The target, coenzyme PQQ synthesis protein D (PqqD) from Micromonosporaceae: MSEQQTTHRVDRARVVWRQTGQEIVVLDTVGAVYYGLDRSGALLWELLVTGTPESELVARLVRDAPVDPAQARKDVHTFLTELRRHGLLEPV

The starting nanobody: QVQLVESGGGLVRTGGSLRLSCAASGSIGSDYIMKWYRQAPGLQREWIATIVDDEFSNYASSVEGRFTGSRENEETVYLYLNNLEPEDTAVYYCEVRDVSTGTTYWGQGTQVTVSS

Structure prediction before any mutation:
């Protein structure tokens, strides 16, 4: 079984967002709650809008942030976990 | 209490354009989220757009770049349908969610038919 088969995607029917500088403001239109994404979160969000496996998110952080691969994997895992906890991603 | 009326549908040829409107009868206040859905014959209702204001809007990938929403005022939202294709044939519905109560209201729909 391939470890990277899951595609993670923003629930576009639920959220709206806008770019503010290098950051993103997200509105959950069901919960009426705003979330702020810093520069790293905004980079990952860009990929999540069209749908991406976790490995591409890790690669993006390693490429564009000052973080080693082990830390990038942890940061991506935490980020995805938080987005799912808040209901901001499409169910898998 | 709140009634939503969609209008602006009709018959149009491929490549044509229409402007749909969703108007609330009665006051719903300023704290609401408006969405557009459509339902083609035999298919499930499909979300196509969310319009909060000029800075917060989102579209389904199937219509992005062709459909544009704008909020006229607290009671009326438009959806501009451009470069229509036969696959856009559907009944179009607006949905309003009152943020303060969580109550959702639906219109009766307006038919859009795109001929080849």

The site comprised strand residues of the target (Val15 to Arg18, Val25 to Leu27, Ala32 and Tyr34) and neighboring loop residues (Arg12, Ala13 and Thr29 to Gly31). The nanobody's CDR2 lay across the strands, CDR1 and CDR3 reached target Thr29 and Val30, and framework Trp47 and Glu64 met target Arg12. Numbering runs sequentially along each chain, without an antibody scheme. All structures and binding effects here were computed, not measured, and could be mistaken.

## Trial 1: positions 56 and 99

Phe56Met and Val99Thr were made together. In CDR2, Phe56 lay against target Val16, Trp17, Arg18, Val25 and Tyr34, while Val99 in CDR3 grazed target Ala32. The variant ranked better and became the running best. Met56 kept every partner but Val25, and Thr99 settled against Ala32. Either the flexible methionine or the closer CDR3 contact may have helped.

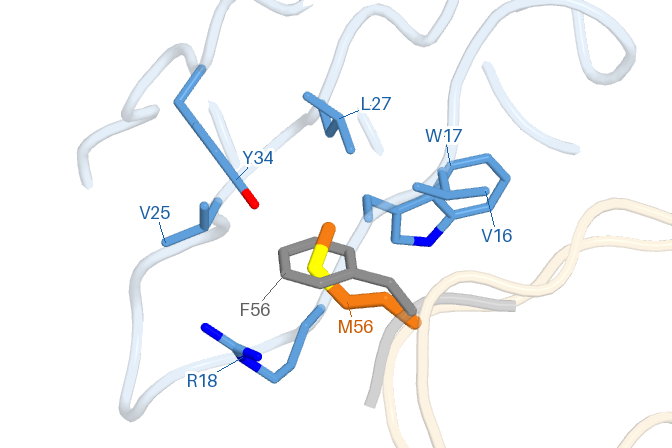
Phe56Met among target Val16, Trp17, Arg18 and Tyr34, with the old side chain gray, the new one orange and target residues blue. The close-ups each come from a single predicted structure, whose polar contacts are dashed; some don't hold up in repeat predictions, and the text doesn't count them.

## Trial 2: positions 33 and 97

Ile33Val shortened a CDR1 side chain resting on target Thr29, and Arg97Asn replaced a CDR3 arginine that brushed target Thr29 and Val30. Predicted affinity decreased. Val33 still met Thr29, but Asn97 had no lasting partner. CDR2 gained contacts with target Ala13 and Val16, while Glu55 lost its packing against target Arg18 and Met56 left target Tyr34. Losing the long, positive side chain may have contributed.

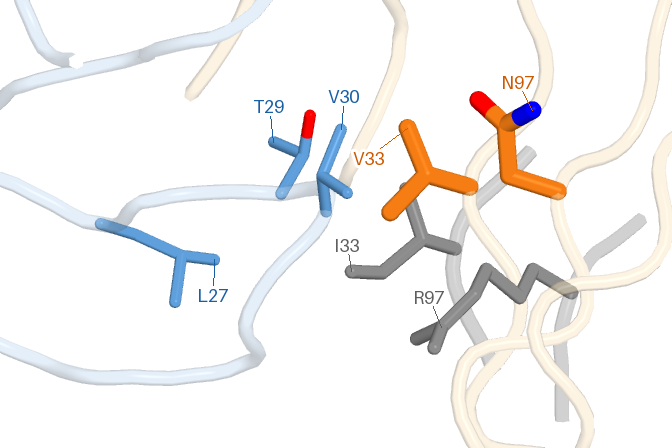
Ile33Val and Arg97Asn near target Leu27, Thr29 and Val30.

## Trial 3: position 97

Arg97Lys alone exchanged one positive residue for another beside target Thr29 and Val30. The ranking was essentially unchanged, and the running best kept arginine. Lys97 made a hydrogen bond to the Val30 backbone, so lysine seemed an adequate substitute, though the bond brought no evident gain.

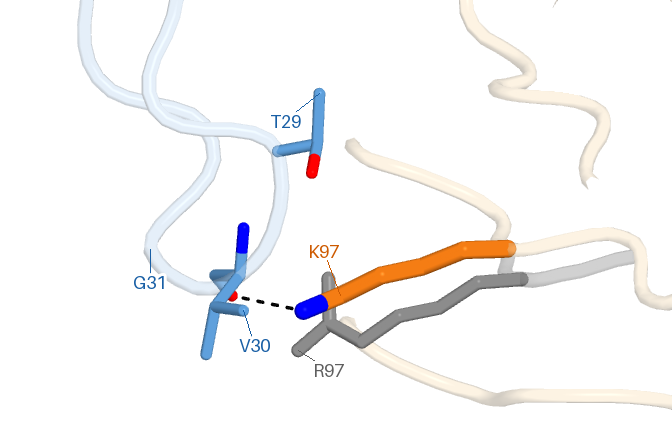
Arg97Lys beside target Thr29, Val30 and Gly31.

## Trial 4: positions 50 and 55

Thr50Tyr and Glu55Asp altered two CDR2 residues, which sat against target Val16 and Arg18 respectively. By the model, the variant was far less likely to bind. It could not be placed reliably on the target. The tyrosine ring may have been too large, or the aspartate too short to reach Arg18.

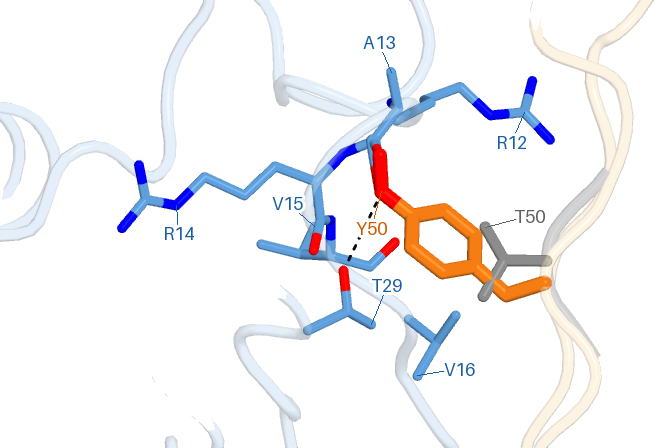
Thr50Tyr with target Arg12 to Val16 and Thr29.

## Trial 5: position 50

Thr50Gln lengthened the small side chain on target Val16, with no other change. It ranked far worse. Gln50 kept the Val16 contact and formed hydrogen bonds to target Thr29 and the backbone of target Arg12 and Val15, but the binder's Lys35 lost its bond to the target Ala13 backbone. The longer side chain probably crowded an arrangement worth more than the new bonds.

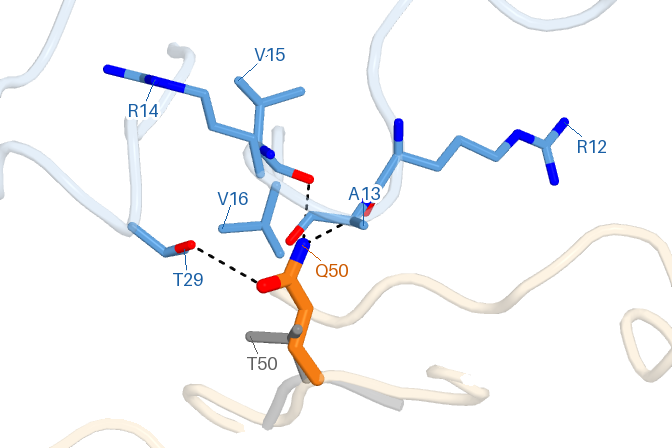
Thr50Gln with target Arg12, Ala13, Val15, Val16 and Thr29.

## Trial 6: positions 50 and 99

Thr50Trp came with the reversion Thr99Val, replacing threonines that contacted target Val16 and Ala32. Predicted affinity decreased sharply, and no dependable binding geometry emerged. Excess bulk at position 50 would fit the tyrosine and glutamine results, although the reversion may have added to the loss.

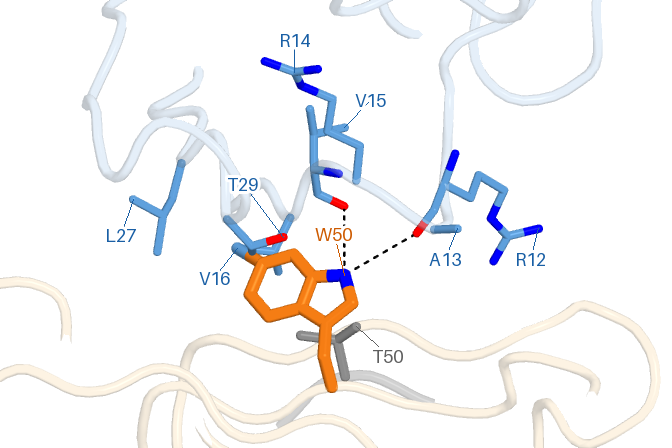
Thr50Trp with target Arg12 to Val16, Leu27 and Thr29.

## Trial 7: position 58

Asn58Trp replaced a CDR2 amide that hydrogen-bonded to the backbone of target Arg12 and Val15 and lay against target Arg12 and Trp17. The design ranked far worse, and its position on the target was uncertain. Asparagine can both donate and accept hydrogen bonds along an exposed backbone, which a bulky indole presumably could not reproduce.

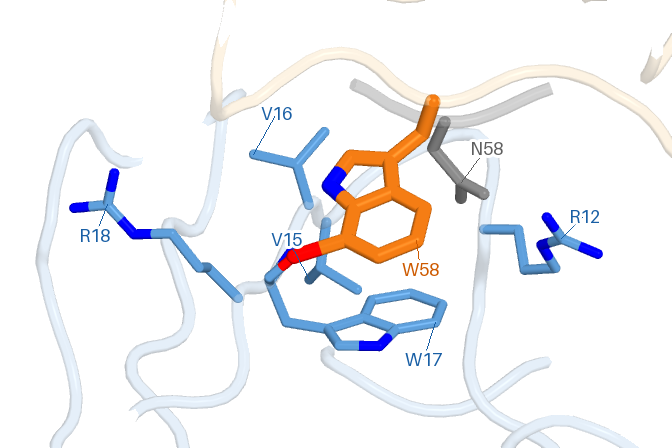
Asn58Trp beside target Arg12, Val15 and Trp17.

## Trial 8: positions 29, 56, 58 and 103

Gly29Ser, Met56Phe, Asn58Gln and Thr103Lys were combined. The binder's Gly29 and Thr103 had no persistent contacts, Met56 covered target Val16 to Arg18 and Tyr34, and Asn58 held the target backbone. By the model, binding became less likely. Phe56 regained target Val25, and Ser29 and Lys103 stayed unengaged. Gln58 bonded to target Arg12 and touched target Val16 and Trp17 but lost the backbone bonds, a plausible cost of its extra methylene.

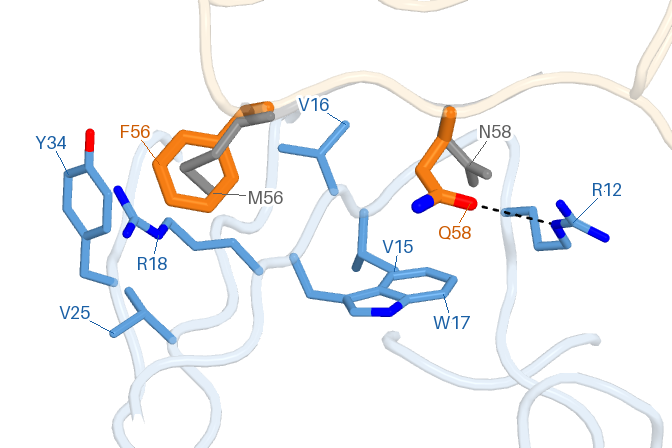
Met56Phe and Asn58Gln with target Arg12, Val15 to Arg18, Val25 and Tyr34.

## Trial 9: positions 35 and 55

Lys35Arg was paired with Glu55Asp. Lys35 in CDR1 hydrogen-bonded to target Thr29 and the target Ala13 backbone, and Glu55 leaned on target Arg18. Predicted affinity decreased greatly, with no trustworthy placement of the nanobody. A broad guanidinium group may not have fitted where lysine bridged the two loops, but the aspartate could also have been responsible.

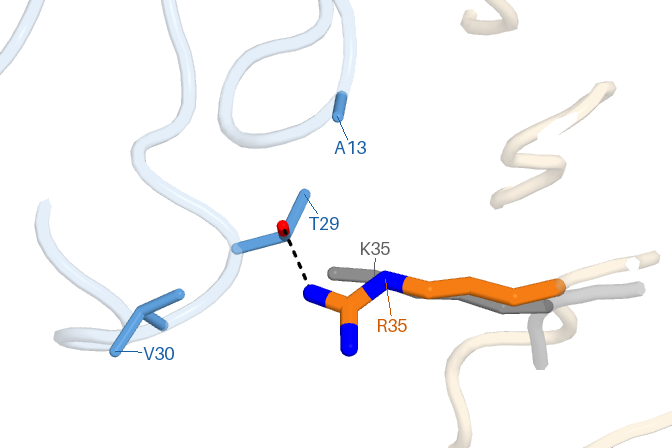
Lys35Arg with target Ala13, Thr29 and Val30.

## Trial 10: positions 57 and 97

Ser57Phe and Arg97Glu changed two glancing contacts, the first with target Val16 and the second with target Thr29 and Val30. The pair ranked worse. Both new residues stayed marginal, while Met56 came away from target Tyr34 and Thr99 from target Ala32. A carboxylate may have been a poor neighbor for the loop's backbone carbonyls.

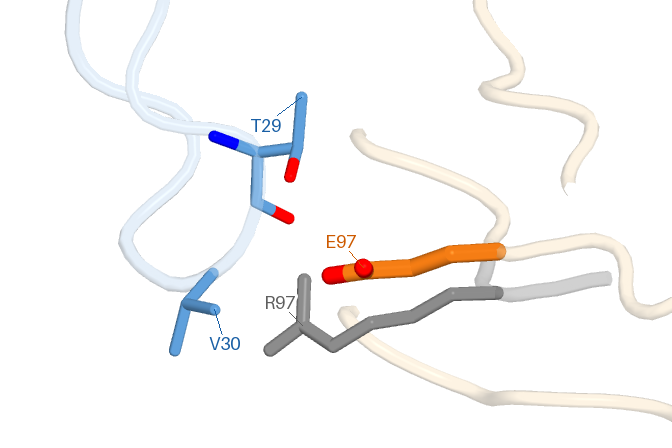
Arg97Glu near target Thr29 and Val30.

## Trial 11: position 102

Gly102Leu added a side chain at a CDR3 position that had no stable contact with the target. Predicted affinity increased, and Leu102 joined Met56 and Thr99 in the running best. The leucine only skimmed target Val30, Gly31 and Ala32, but Arg97 now lay against Val30 and bonded to the target Thr29 backbone. Replacing a flexible glycine may have steadied CDR3 against this loop.

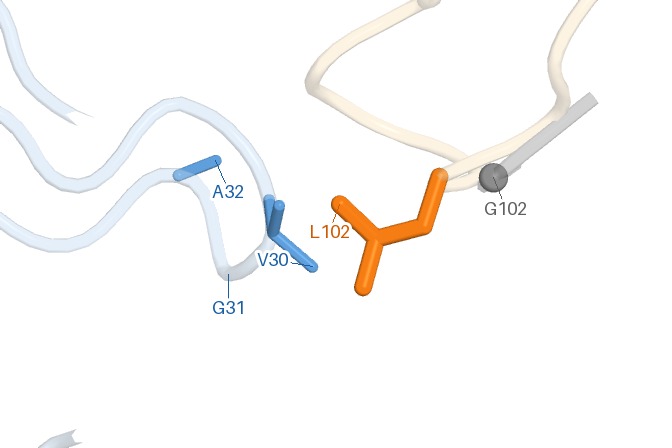
Gly102Leu beside target Val30, Gly31 and Ala32.

## Trial 12: positions 55, 58, 59 and 102

Glu55Asp, Asn58Tyr, Tyr59Asn and Leu102Tyr came together. Glu55 had a salt bridge to target Arg18, Asn58 bonded to target Arg12 and Val15, Tyr59 made a backbone hydrogen bond to Arg12, and Leu102 skirted target Val30 to Ala32. The variant ranked far worse and gave no convincing complex. Another aromatic residue at 58 was a likely cause, though the four effects could not be separated.

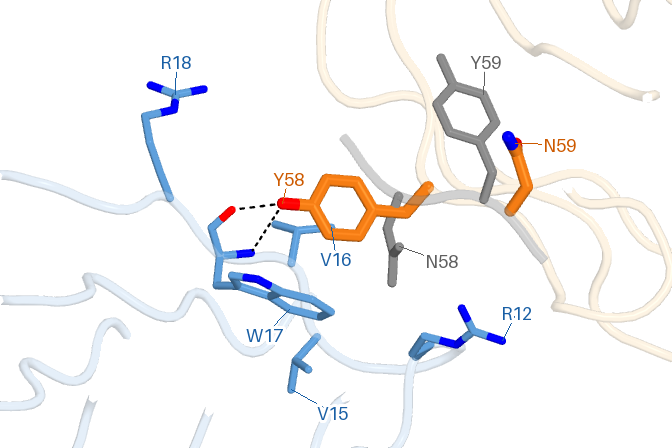
Asn58Tyr and Tyr59Asn with target Arg12 and Val15 to Arg18.

## Trial 13: positions 52, 57, 97 and 103

The mutations were Val52Phe, Ser57Leu, Arg97Lys and Thr103Arg. Val52 lightly touched target Val16 and Leu27, Ser57 grazed Val16, Arg97 bonded to the backbone of target Thr29 and Val30, and Thr103 had no regular partner. By the model, this design was more likely to bind, and all four were carried forward.

Phe52 and Met56 both packed against target Leu27, Lys97 kept the backbone bonds, and Leu102 settled onto target Gly31. Leu57 remained peripheral and Arg103 unengaged. Better burial of the hydrophobic Leu27 seemed the likeliest explanation, but no variant isolated it.

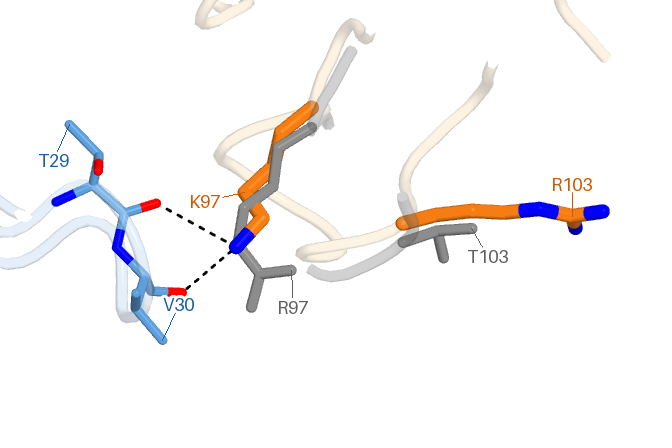
Arg97Lys and Thr103Arg with target Thr29 and Val30.

## Trial 14: positions 57 and 102

Leu57Ile and Leu102Asp replaced one leucine at the fringe of target Val16 and another resting on target Gly31. Predicted affinity decreased steeply. Ile57 made the same faint contact, while Asp102 left Gly31 and only brushed target Val30. Putting a charge beside this largely nonpolar stretch probably carried a desolvation cost.

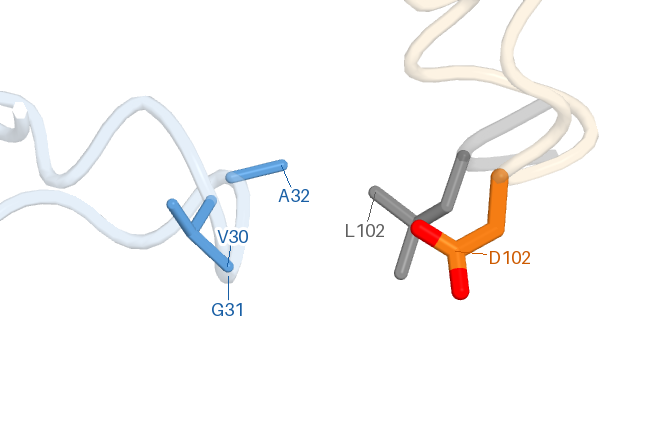
Leu102Asp near target Val30, Gly31 and Ala32.

## Trial 15: positions 33 and 102

Ile33His and Leu102Thr put polar side chains in place of those lying on target Thr29 and Gly31. The result ranked far worse. His33 stayed on Thr29 and added a bond to its backbone, but Thr102 made no lasting contact and Lys97 lost its bond to target Val30. A loosened CDR3 may have outweighed the new bond.

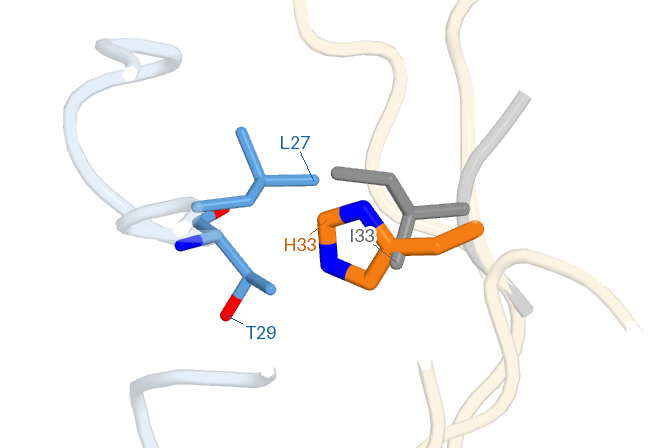
Ile33His beside target Leu27 and Thr29.

## Trial 16: position 58

Asn58Trp was tried again, now in a running best where Asn58 bonded to target Arg12, including its backbone, and touched target Trp17. By the model, binding was far less likely. This time the indole could be placed, against target Val10, Arg12, Val15, Trp17 and Val49, but the hydrogen bonds were gone. Broader packing apparently could not replace them.

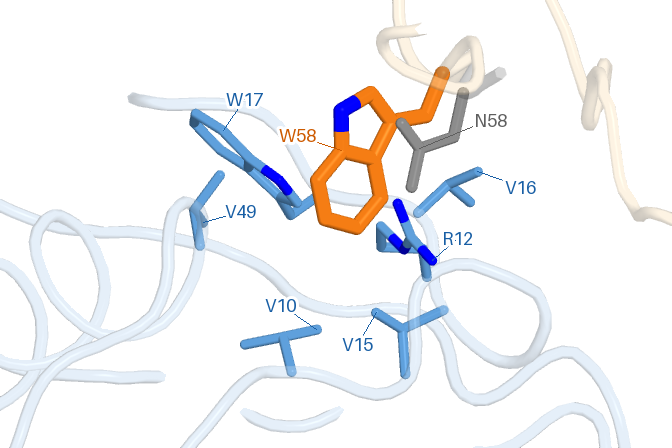
Asn58Trp among target Val10, Arg12, Val15, Trp17 and Val49.

## Trial 17: positions 52 and 99

Phe52Lys and Thr99Asp introduced charges where the binder met target Leu27 and Ala32. Predicted affinity decreased by a wide margin, and the binding geometry was unresolved. Both target side chains are nonpolar, so either charge may have been costly to bury.

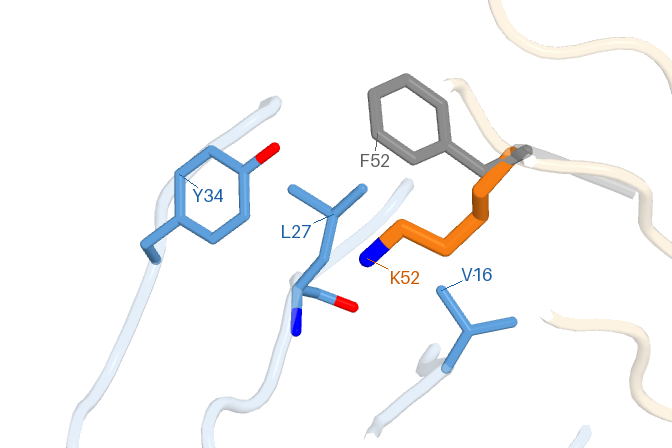
Phe52Lys, with the variant laid onto the earlier design's pose, near target Val16, Leu27 and Tyr34.

## Trial 18: positions 35 and 52

Lys35Thr shortened the residue bridging target Ala13 and Thr29, and Phe52Tyr added a hydroxyl to the ring on target Leu27. The variant ranked far worse. Tyr52 kept Leu27 and gained a hydrogen bond to target Tyr34, but Thr35 lost both of lysine's bonds, and Asn58 no longer packed against target Arg12. The missing bridge seemed the more probable cause.

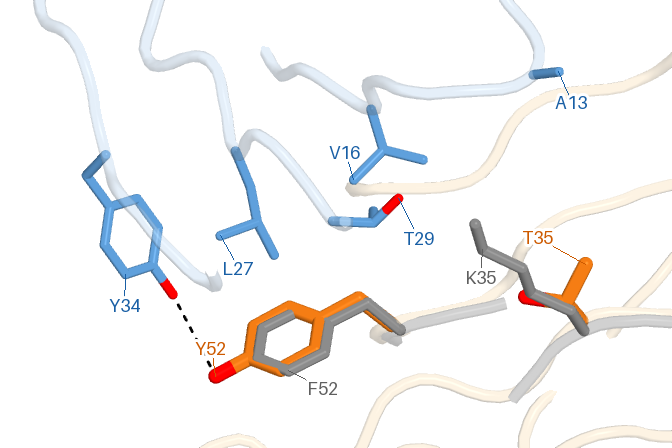
Phe52Tyr and Lys35Thr with target Ala13, Leu27, Thr29 and Tyr34.

## Trial 19: positions 52 and 102

Phe52Leu and Leu102Ile reshaped the hydrophobic contacts with target Leu27 and Gly31. Predicted affinity decreased. Leu52 only grazed target Leu27 and Tyr34, Ile102 sat loosely by target Val30 to Ala32, and Met56 lost Leu27. Shape therefore appeared to matter as well as hydrophobicity, at one position or both.

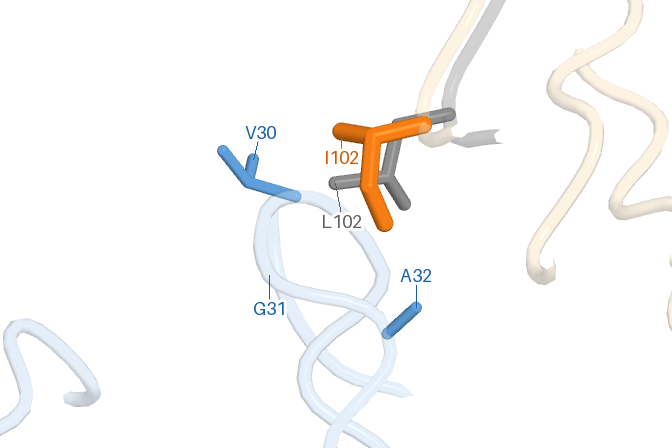
Leu102Ile beside target Val30, Gly31 and Ala32.

## The final design

The overall best came from trial 13 and carried Val52Phe, Phe56Met, Ser57Leu, Arg97Lys, Val99Thr, Gly102Leu and Thr103Arg. It ranked far better than the start, although its interface was predicted with only moderate confidence.

Its sequence: QVQLVESGGGLVRTGGSLRLSCAASGSIGSDYIMKWYRQAPGLQREWIATIFDDEMLNYASSVEGRFTGSRENEETVYLYLNNLEPEDTAVYYCEVKDTSTLRTYWGQGTQVTVSS

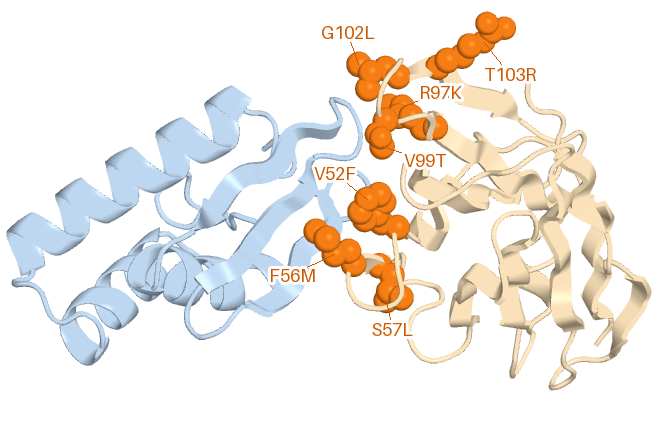
The final complex, with the target pale blue, the binder pale orange and the side chains that differ from the start as orange spheres.

## What this target wants from a binder

The predictions favored closely fitted polar residues around target Arg12 to Val16. On the binder, these were Asn58 bonding to the target backbone, a small Thr50 against Val16, and Lys35 linking target Ala13 and Thr29. Trp47, Tyr59 and Glu64 also held target Arg12, while Ile33 and Glu55 met target Thr29 and Arg18, though none of these five was tested alone.

Over the strands, the favored design offered hydrophobic cover, with Phe52 on target Leu27 and Met56 spread across its neighbors. Along target Thr29 to Ala32, the predictions favored lysine or arginine at binder position 97 to donate hydrogen bonds to the backbone, an uncharged residue such as threonine at 99, and leucine at 102.

They argued against larger side chains at 50 and 58. Less directly, since these mutations came with others, they argued against replacing Lys35, putting a charge at 52, or placing acids at 97, 99 or 102. Added hydrogen bonds or wider packing did not raise predicted affinity when the bonds from Lys35, Asn58 or Lys97 to the target backbone were given up in exchange.